The target is a thioredoxin family protein.

Target sequence: MNLNQWFEKGINPDTYIESMEKHKENLLYIYDHFELPNDQTFFSSVVKKKLRIIILTEDWCGDAMLNIPILLRIADTTDMEVRMLLRDNNLELMDNYLTNGKSRSIPIFIFIDEQGEEIAKWGPRSSTLQSFVDQSQAKLPPKDAKDYKDKWKEMIFFMTKSYRDHTPFWNDVYLSLKETIQAATK

Starting minibinder sequence: MTLDLQFEIKAKVKNKKLSKEEFKALLIQVAKENGLDGDDAKEMIDWSMENYDYFMKSSDDDDDDIEL

Co-folded model of the target and the binder:
């Protein structure tokens, strides 16, 4: 698949953030407060690879709110150019990046080389964050319970606040991204 | 703070208009009823007080469409 055309279609991160209606303040909070590890050997090795990133996202997504700012901090220091594509406007691309072959889960980070070939993909969550989501969802009543919808909204609130406030999650996302990039650039 | 405690607190404040002082008193009682130690009680109370407007929000005001 020629990912250069998808990359060129995307908008830059500043334009995406400016257009956000949901999670904008929280995304910027994480971006501003994430303490980027002093990981100069890793950063230098990535700079040499001249990678670019396509991000499939939507502003209503809590995982995008958490993961995008951490990716952008890595990309800034490694000279990786980033372009954003809204999932709902780009379903042809999205359907090549289904989670478990079934769901259109976001965000998805697609790392491409200078020729526009995919070398890695990441998303929607690290394994630690997936366990947190699974544990939280396990506390919901059955889907046919009268309070299911209310409990689901309460769970989303709890998870959103946890993503914003529990900074060990930020470091876990960083390490998960680093592992993926390193594996692909060996 | 845990999701189970948030569920309990949300249920206890449902359809009520508590002042911040009344809400804090409720939170202290919840901590006592759940056997939270001083650090866990403080964490739960601080979290809940920081989100006071969320806890006082009526279920009829839930038109935010946010997902994971």
């Amino acid at each position: 698949m020629n990912l250069n055309q998808w990359f060129e279609k995307g908008i830059n991160p500043d334009t995406y953030i400016e257009s956000m209606e949901k999670h904008k303040e929280n995304l910027l909070y994480i971006y501003d407060h994430f303490e980027l590890p002093n990981d100069q050997t890793f950063f230098s090795s990535v700079v040499k690879k001249k990678l670019r990133i396509i991000i499939l996202t939507e502003d209503w997504c809590g995982d995008a709110m958490l993961n995008i700012p951490i990716l952008l901090r890595i990309a800034d220091t490694t000279d990786m150019e980033v372009r954003m594509l809204l999932r709902d406007n780009n379903l042809e691309l999205m359907d090549n990046y289904l989670t478990n072959g079934k769901s259109r889960s976001i965000p998805i980070f697609i790392f491409i080389d200078e020729q526009g070939e995919e070398i890695a993909k990441w998303g929607p969550r690290s394994s630690t964050l997936q366990s947190f989501v699974d544990q939280s969802q396990a506390k919901l009543p059955p889907k046919d319970a009268k309070d299911y919808k209310d409990k689901w909204k309460e769970m989303i609130f709890f998870m959103t606040k946890s993503y914003r406030d529990h900074t060990p999650f930020w470091n876990d996302v960083y390490l998960s991204l680093k592992e993926t990039i390193q594996a692909a650039t060996k | 703070m845990t999701l189970d405690l948030q569920f309990e607190i949300k249920a206890k404040v449902k359809n009520k208009k508590l002042s911040k002082e009344e809400f804090k008193a409720l939170l202290i009682q919840v901590a006592k009823e759940n056997g939270l130690d001083g650090d866990d009680a403080k964490e739960m109370i601080d979290w809940s007080m920081e989100n006071y407007d969320y806890f006082m929000k009526s279920s009829d005001d839930d038109d935010d469409d946010i997902e994971l």

All structures and binding effects here are computed predictions, not experimental findings.

Predicted binding after N51T+D62E is worse than that of the running best, which is the starting design. In the binder's third helix, N51 lies against target F157 and hydrogen bonds to K161, whereas T51 touches F158 and K161 without that bond. In the binder's tail loop, E62 leaves target K153 for F157 and comes close to the negative E154. Either the lost bond or charge repulsion could be responsible.

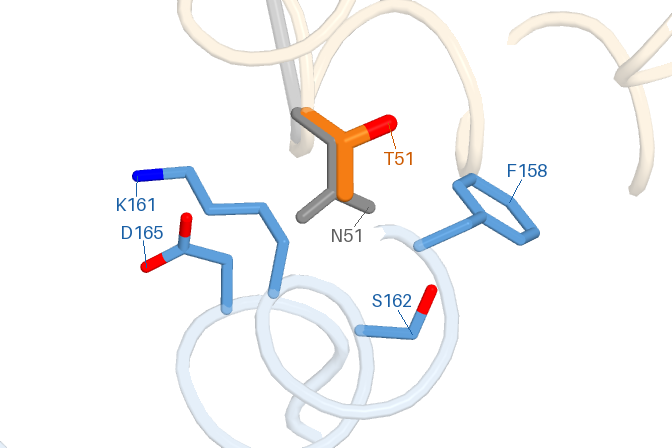
N51T near target F158, K161, S162 and D165, with the old binder overlaid on the new pose (old side chain gray, new orange, target residues blue). Only one of the repeated predictions is pictured each time, with dashes for its possible hydrogen bonds; the text follows the consensus of the predictions, so the two can differ.

Honestly, the L3S+L68V variant looks like a large step backward in predicted binding. L3, in the binder's first helix, nestles among target S136, K139, M155 and F158, while the binder's terminal L68 meets target V133, I156, M159 and Y163. The variant cannot be placed reliably, so its contacts are unknown. Shrinking both leucines plausibly weakens two hydrophobic anchors at once.

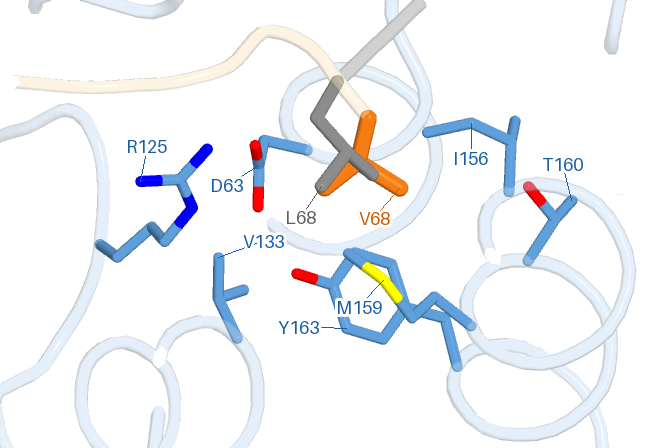
L68V with target D63, R125, V133, I156, M159, T160 and Y163.

Variant D4N+E67R has lower predicted affinity than the running best. In the first helix, D4 forms a salt bridge with target K139, which the neutral N4 hardly reaches. In the tail, R67 keeps the backbone hydrogen bonds to target W60 and G62 but brings a positive charge near target R87. Both changes look electrostatically unfavorable, and their costs cannot be separated.

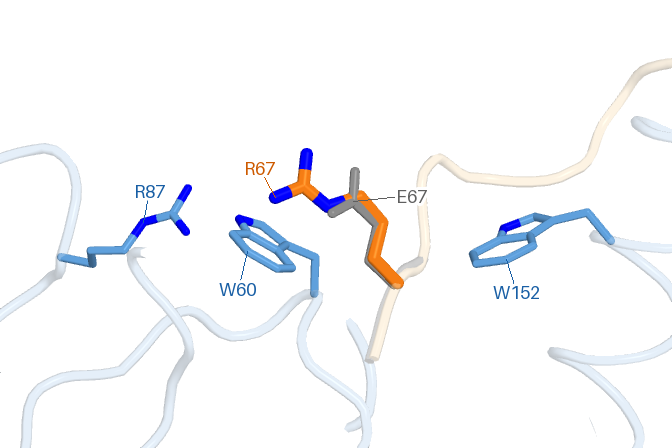
E67R with target W60, R87 and W152.

Modelled binding after D62I is on par with that of the running best. This tail position loses most of its contact with target K153, while binder S59 gains hydrogen bonds to target D150 and K153. The changes may offset each other, and the starting design stays.

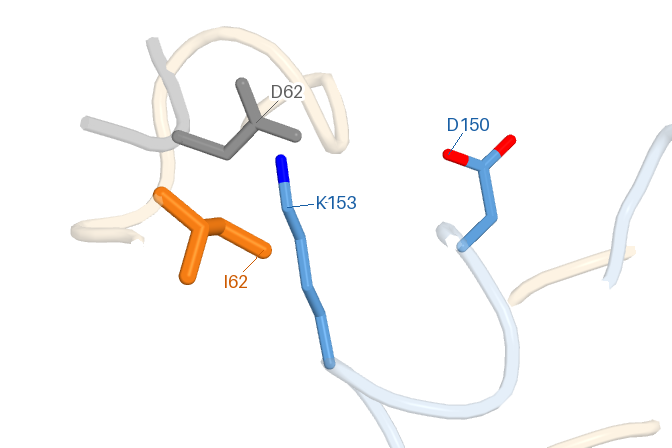
D62I with target D150 and K153.

The Q6V variant looks like an improvement in predicted binding and becomes the running best. In the first helix, Q6 hydrogen bonds to the backbone of target E154 and rests on F158. Valine keeps only the F158 contact, and binder W47 gains one with target F157. A compact nonpolar side chain may suit this aromatic surface well enough to outweigh the lost bond.

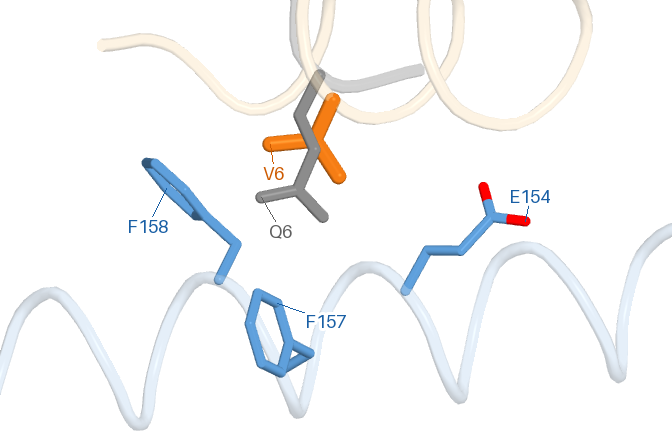
Q6V with target E154, F157 and F158.

Variant L3A has lower computed affinity than the running best, which now carries Q6V. Alanine still touches target S136 and F158 but no longer reaches K139 or M155, and binder N51 loses its hydrogen bond to target K161. Leucine's length probably helps the first helix fill this patch.

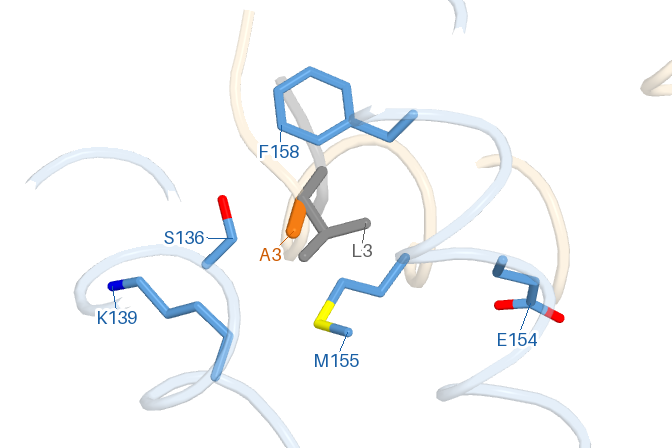
L3A with target S136, K139, E154, M155 and F158.

Binding after T2Y+Y54R is predicted to be far worse than that of the running best. Binder loop position 2 only grazes target F158 with either side chain. In the third helix, R54 keeps tyrosine's contact with target F157 and adds a salt bridge to E154, but binder V6 comes away from target F158 and binder N51 loses its bond to target K161. Losing the aromatic ring at position 54 may matter, although T2Y cannot be excluded. A new salt bridge does not guarantee a gain.

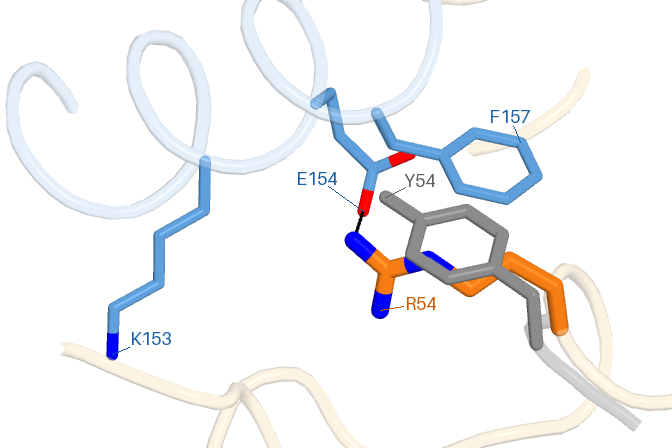
Y54R with target K153, E154 and F157.

The D4W variant looks like a step backward in modelled binding. Tryptophan still leans on target K139 from the first helix but cannot form aspartate's salt bridge, and extra contacts in the binder's tail do not make up the difference. Together with D4N+E67R, this suggests that negative charge is what position 4 contributes.

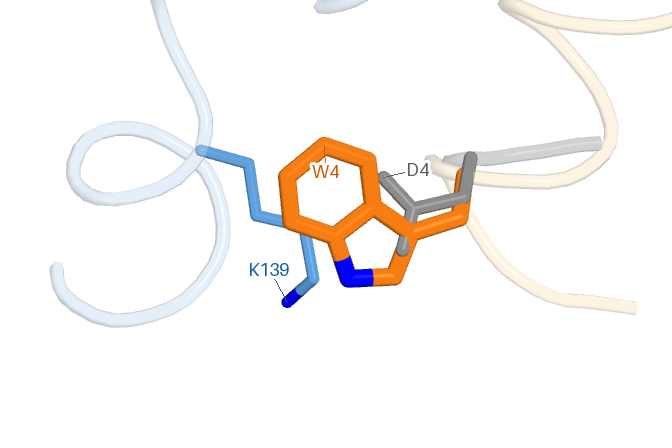
D4W with target K139.

Variant Y54W has higher predicted affinity than the running best, so Y54W is carried forward with Q6V. Tyrosine rests on target F157, while tryptophan spans both F157 and E154. The larger ring system probably lets the binder's third helix cover more of the target helix while preserving an aromatic pairing.

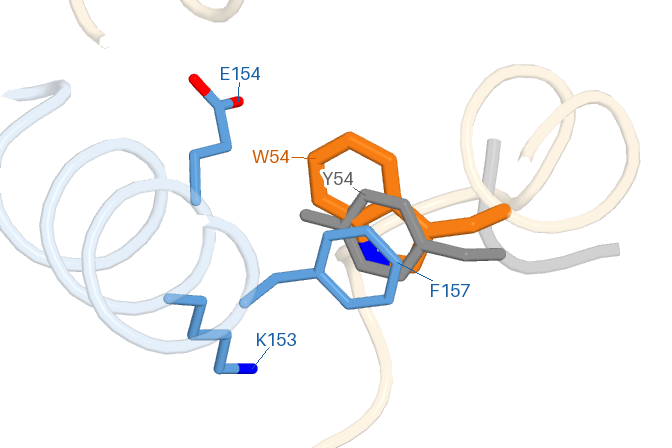
Y54W with target K153, E154 and F157.

Computed binding after N51D+D62I is better than that of the running best, and both replacements are kept. In the third helix, D51 retains the contact with target F157 and adds a salt bridge to K161, as does binder E50. In the tail, I62 settles against target K153, which D62 only brushes in this background, and hydrogen bonds to it through its own backbone. Binder D64 also pairs with target K149. Since D62I alone makes little difference to the starting design, N51D is the likelier contributor, but it is not tested alone.

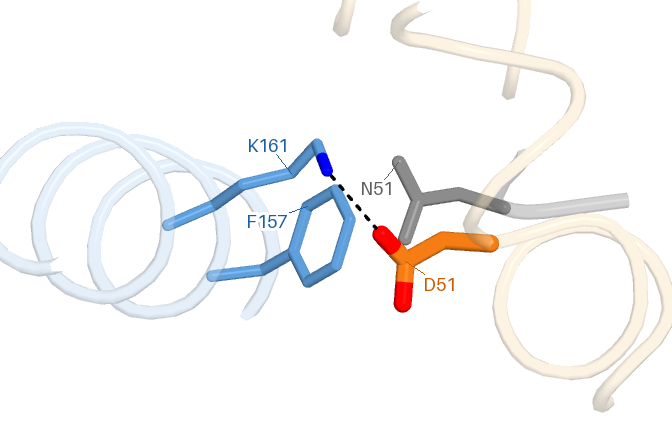
N51D with target F157 and K161.

Honestly, the F7L variant looks like a setback for predicted binding. From the first helix, F7 reaches target K139, K151 and E154, whereas leucine reaches only E154. Lysines have long hydrocarbon stems beneath their charged tips, and a broad ring probably covers these better than leucine can.

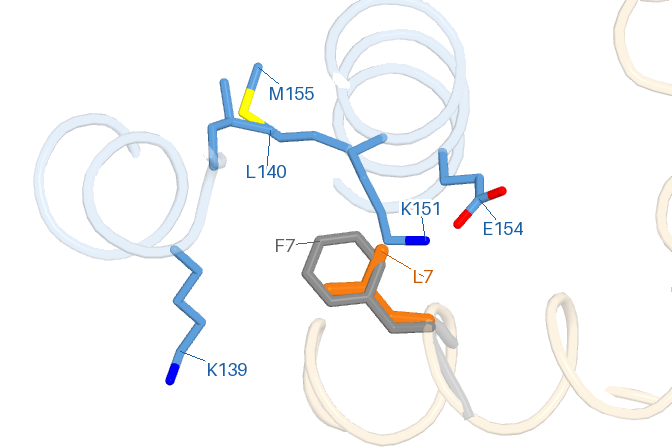
F7L with target K139, L140, K151, E154 and M155.

Variant W54T has lower expected affinity than the running best. Threonine still touches target F157 but gives up E154, and binder I62 and D64 lose interactions with target K153. This fits the idea that position 54 benefits from a large aromatic face.

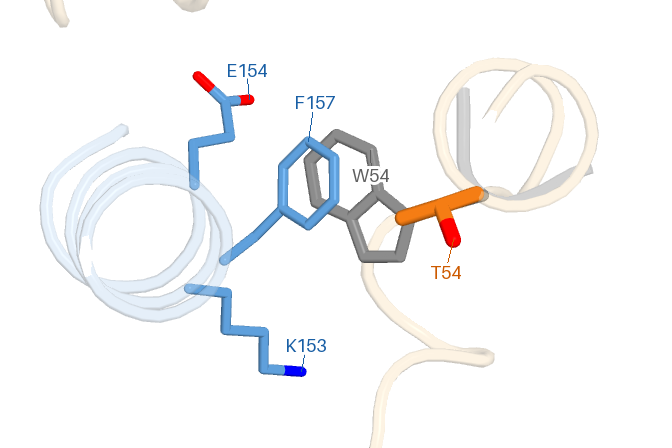
W54T with target K153, E154 and F157.

Predicted binding after D65Q is on par with that of the running best, and the replacement is not kept. In the tail, D65 forms a salt bridge with target K22, while glutamine only skims K22 and W60. The bridge seems dispensable, perhaps because the acidic tail offers K22 other partners, such as binder D63.

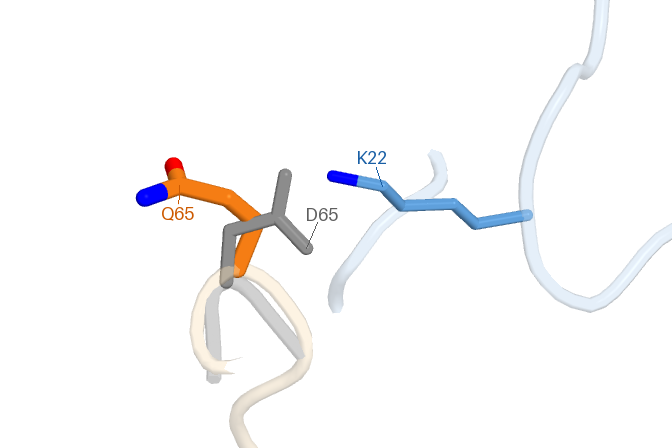
D65Q with target K22.

The D51I variant looks like a large step backward in computed binding. Isoleucine stays against target K161 without the salt bridge and trades contact with F157 for F158. The wider interface shifts too: binder W47 leaves target F157 and meets F132 and S162, while binder F7 and K10 lose contacts. Aspartate may help hold the helices in position.

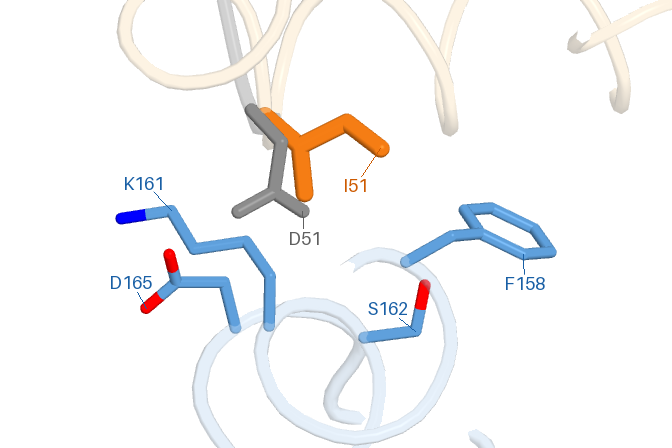
D51I with target F158, K161, S162 and D165, the old binder overlaid on the new pose.

Variant D51Q has far lower predicted affinity than the running best. Glutamine touches target F157 but loses K161. Binder E50 also loses its salt bridge to that lysine, and binder W47 and F55 come off target F157. With both a nonpolar and a neutral polar replacement faring badly, position 51 appears to need a short, negatively charged side chain.

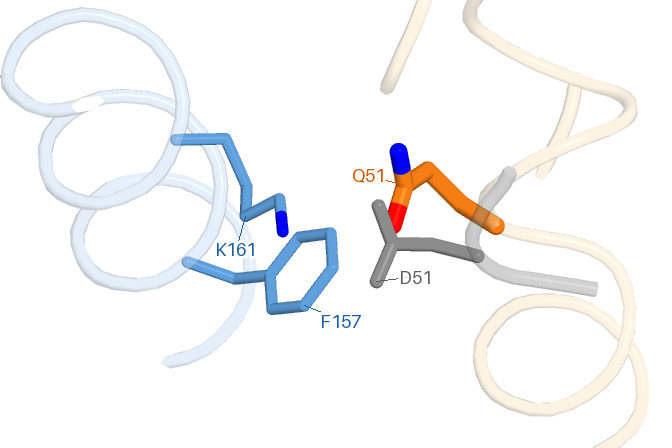
D51Q with target F157 and K161.

Modelled binding after K10H is worse than that of the running best. In the first helix, histidine keeps lysine's contact with target E154 and adds a hydrogen bond to it. New salt bridges appear elsewhere, while binder S59 and I62 lose hydrogen bonds to target D150 and K153. These mixed changes do not clearly explain the result.

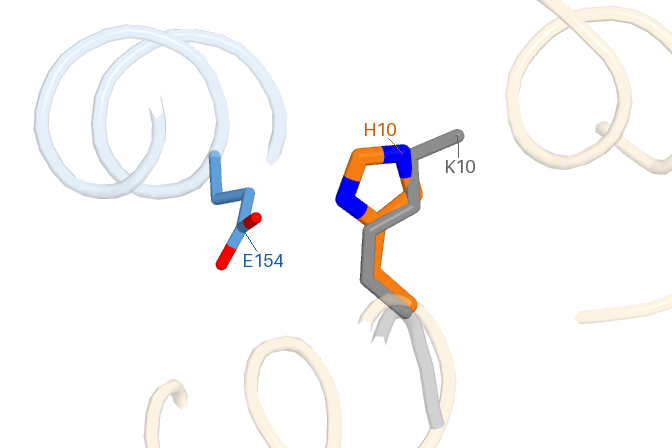
K10H with target E154.

The best design overall carries Q6V+N51D+Y54W+D62I and is predicted to bind far better than the starting design, with a confidently modelled interface.

Final sequence: MTLDLVFEIKAKVKNKKLSKEEFKALLIQVAKENGLDGDDAKEMIDWSMEDYDWFMKSSDDIDDDIEL

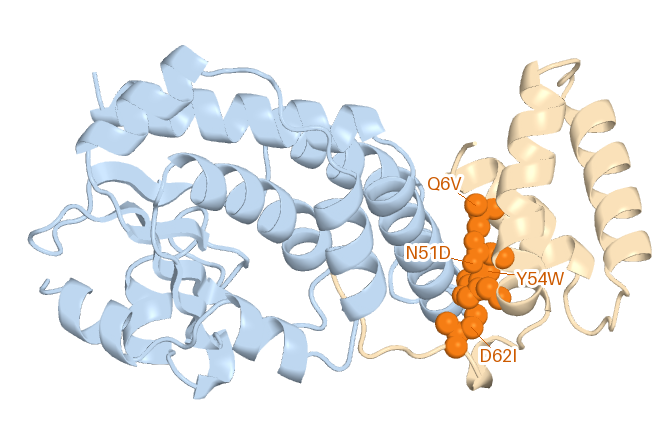
The final complex, with the target pale blue, the binder pale orange and the side chains that differ from the start as orange spheres.

The predictions favor a binder that covers target F157 and F158 with nonpolar side chains and meets the surrounding lysines with acids. In the binder's first helix, that means leucine at 3, aspartate at 4 facing target K139, a compact valine at 6 and phenylalanine at 7, with lysine preferred to histidine at 10. In the third helix, alongside W47, they favor a large aromatic at 54 and especially aspartate at 51, facing target K161.

The tail of the favored design rests I62 on target K153, bonds the backbone of E67 to target W60 and G62, and sets L68 against target V133 and M159, although no variant isolates position 67 or 68. Binder positions 62 and 65 appear more tolerant. The predictions argue against shrinking the hydrophobic side chains at 3, 7 and 54, removing the charge at 4 or 51 and, more tentatively, placing like charges near target E154 or R87.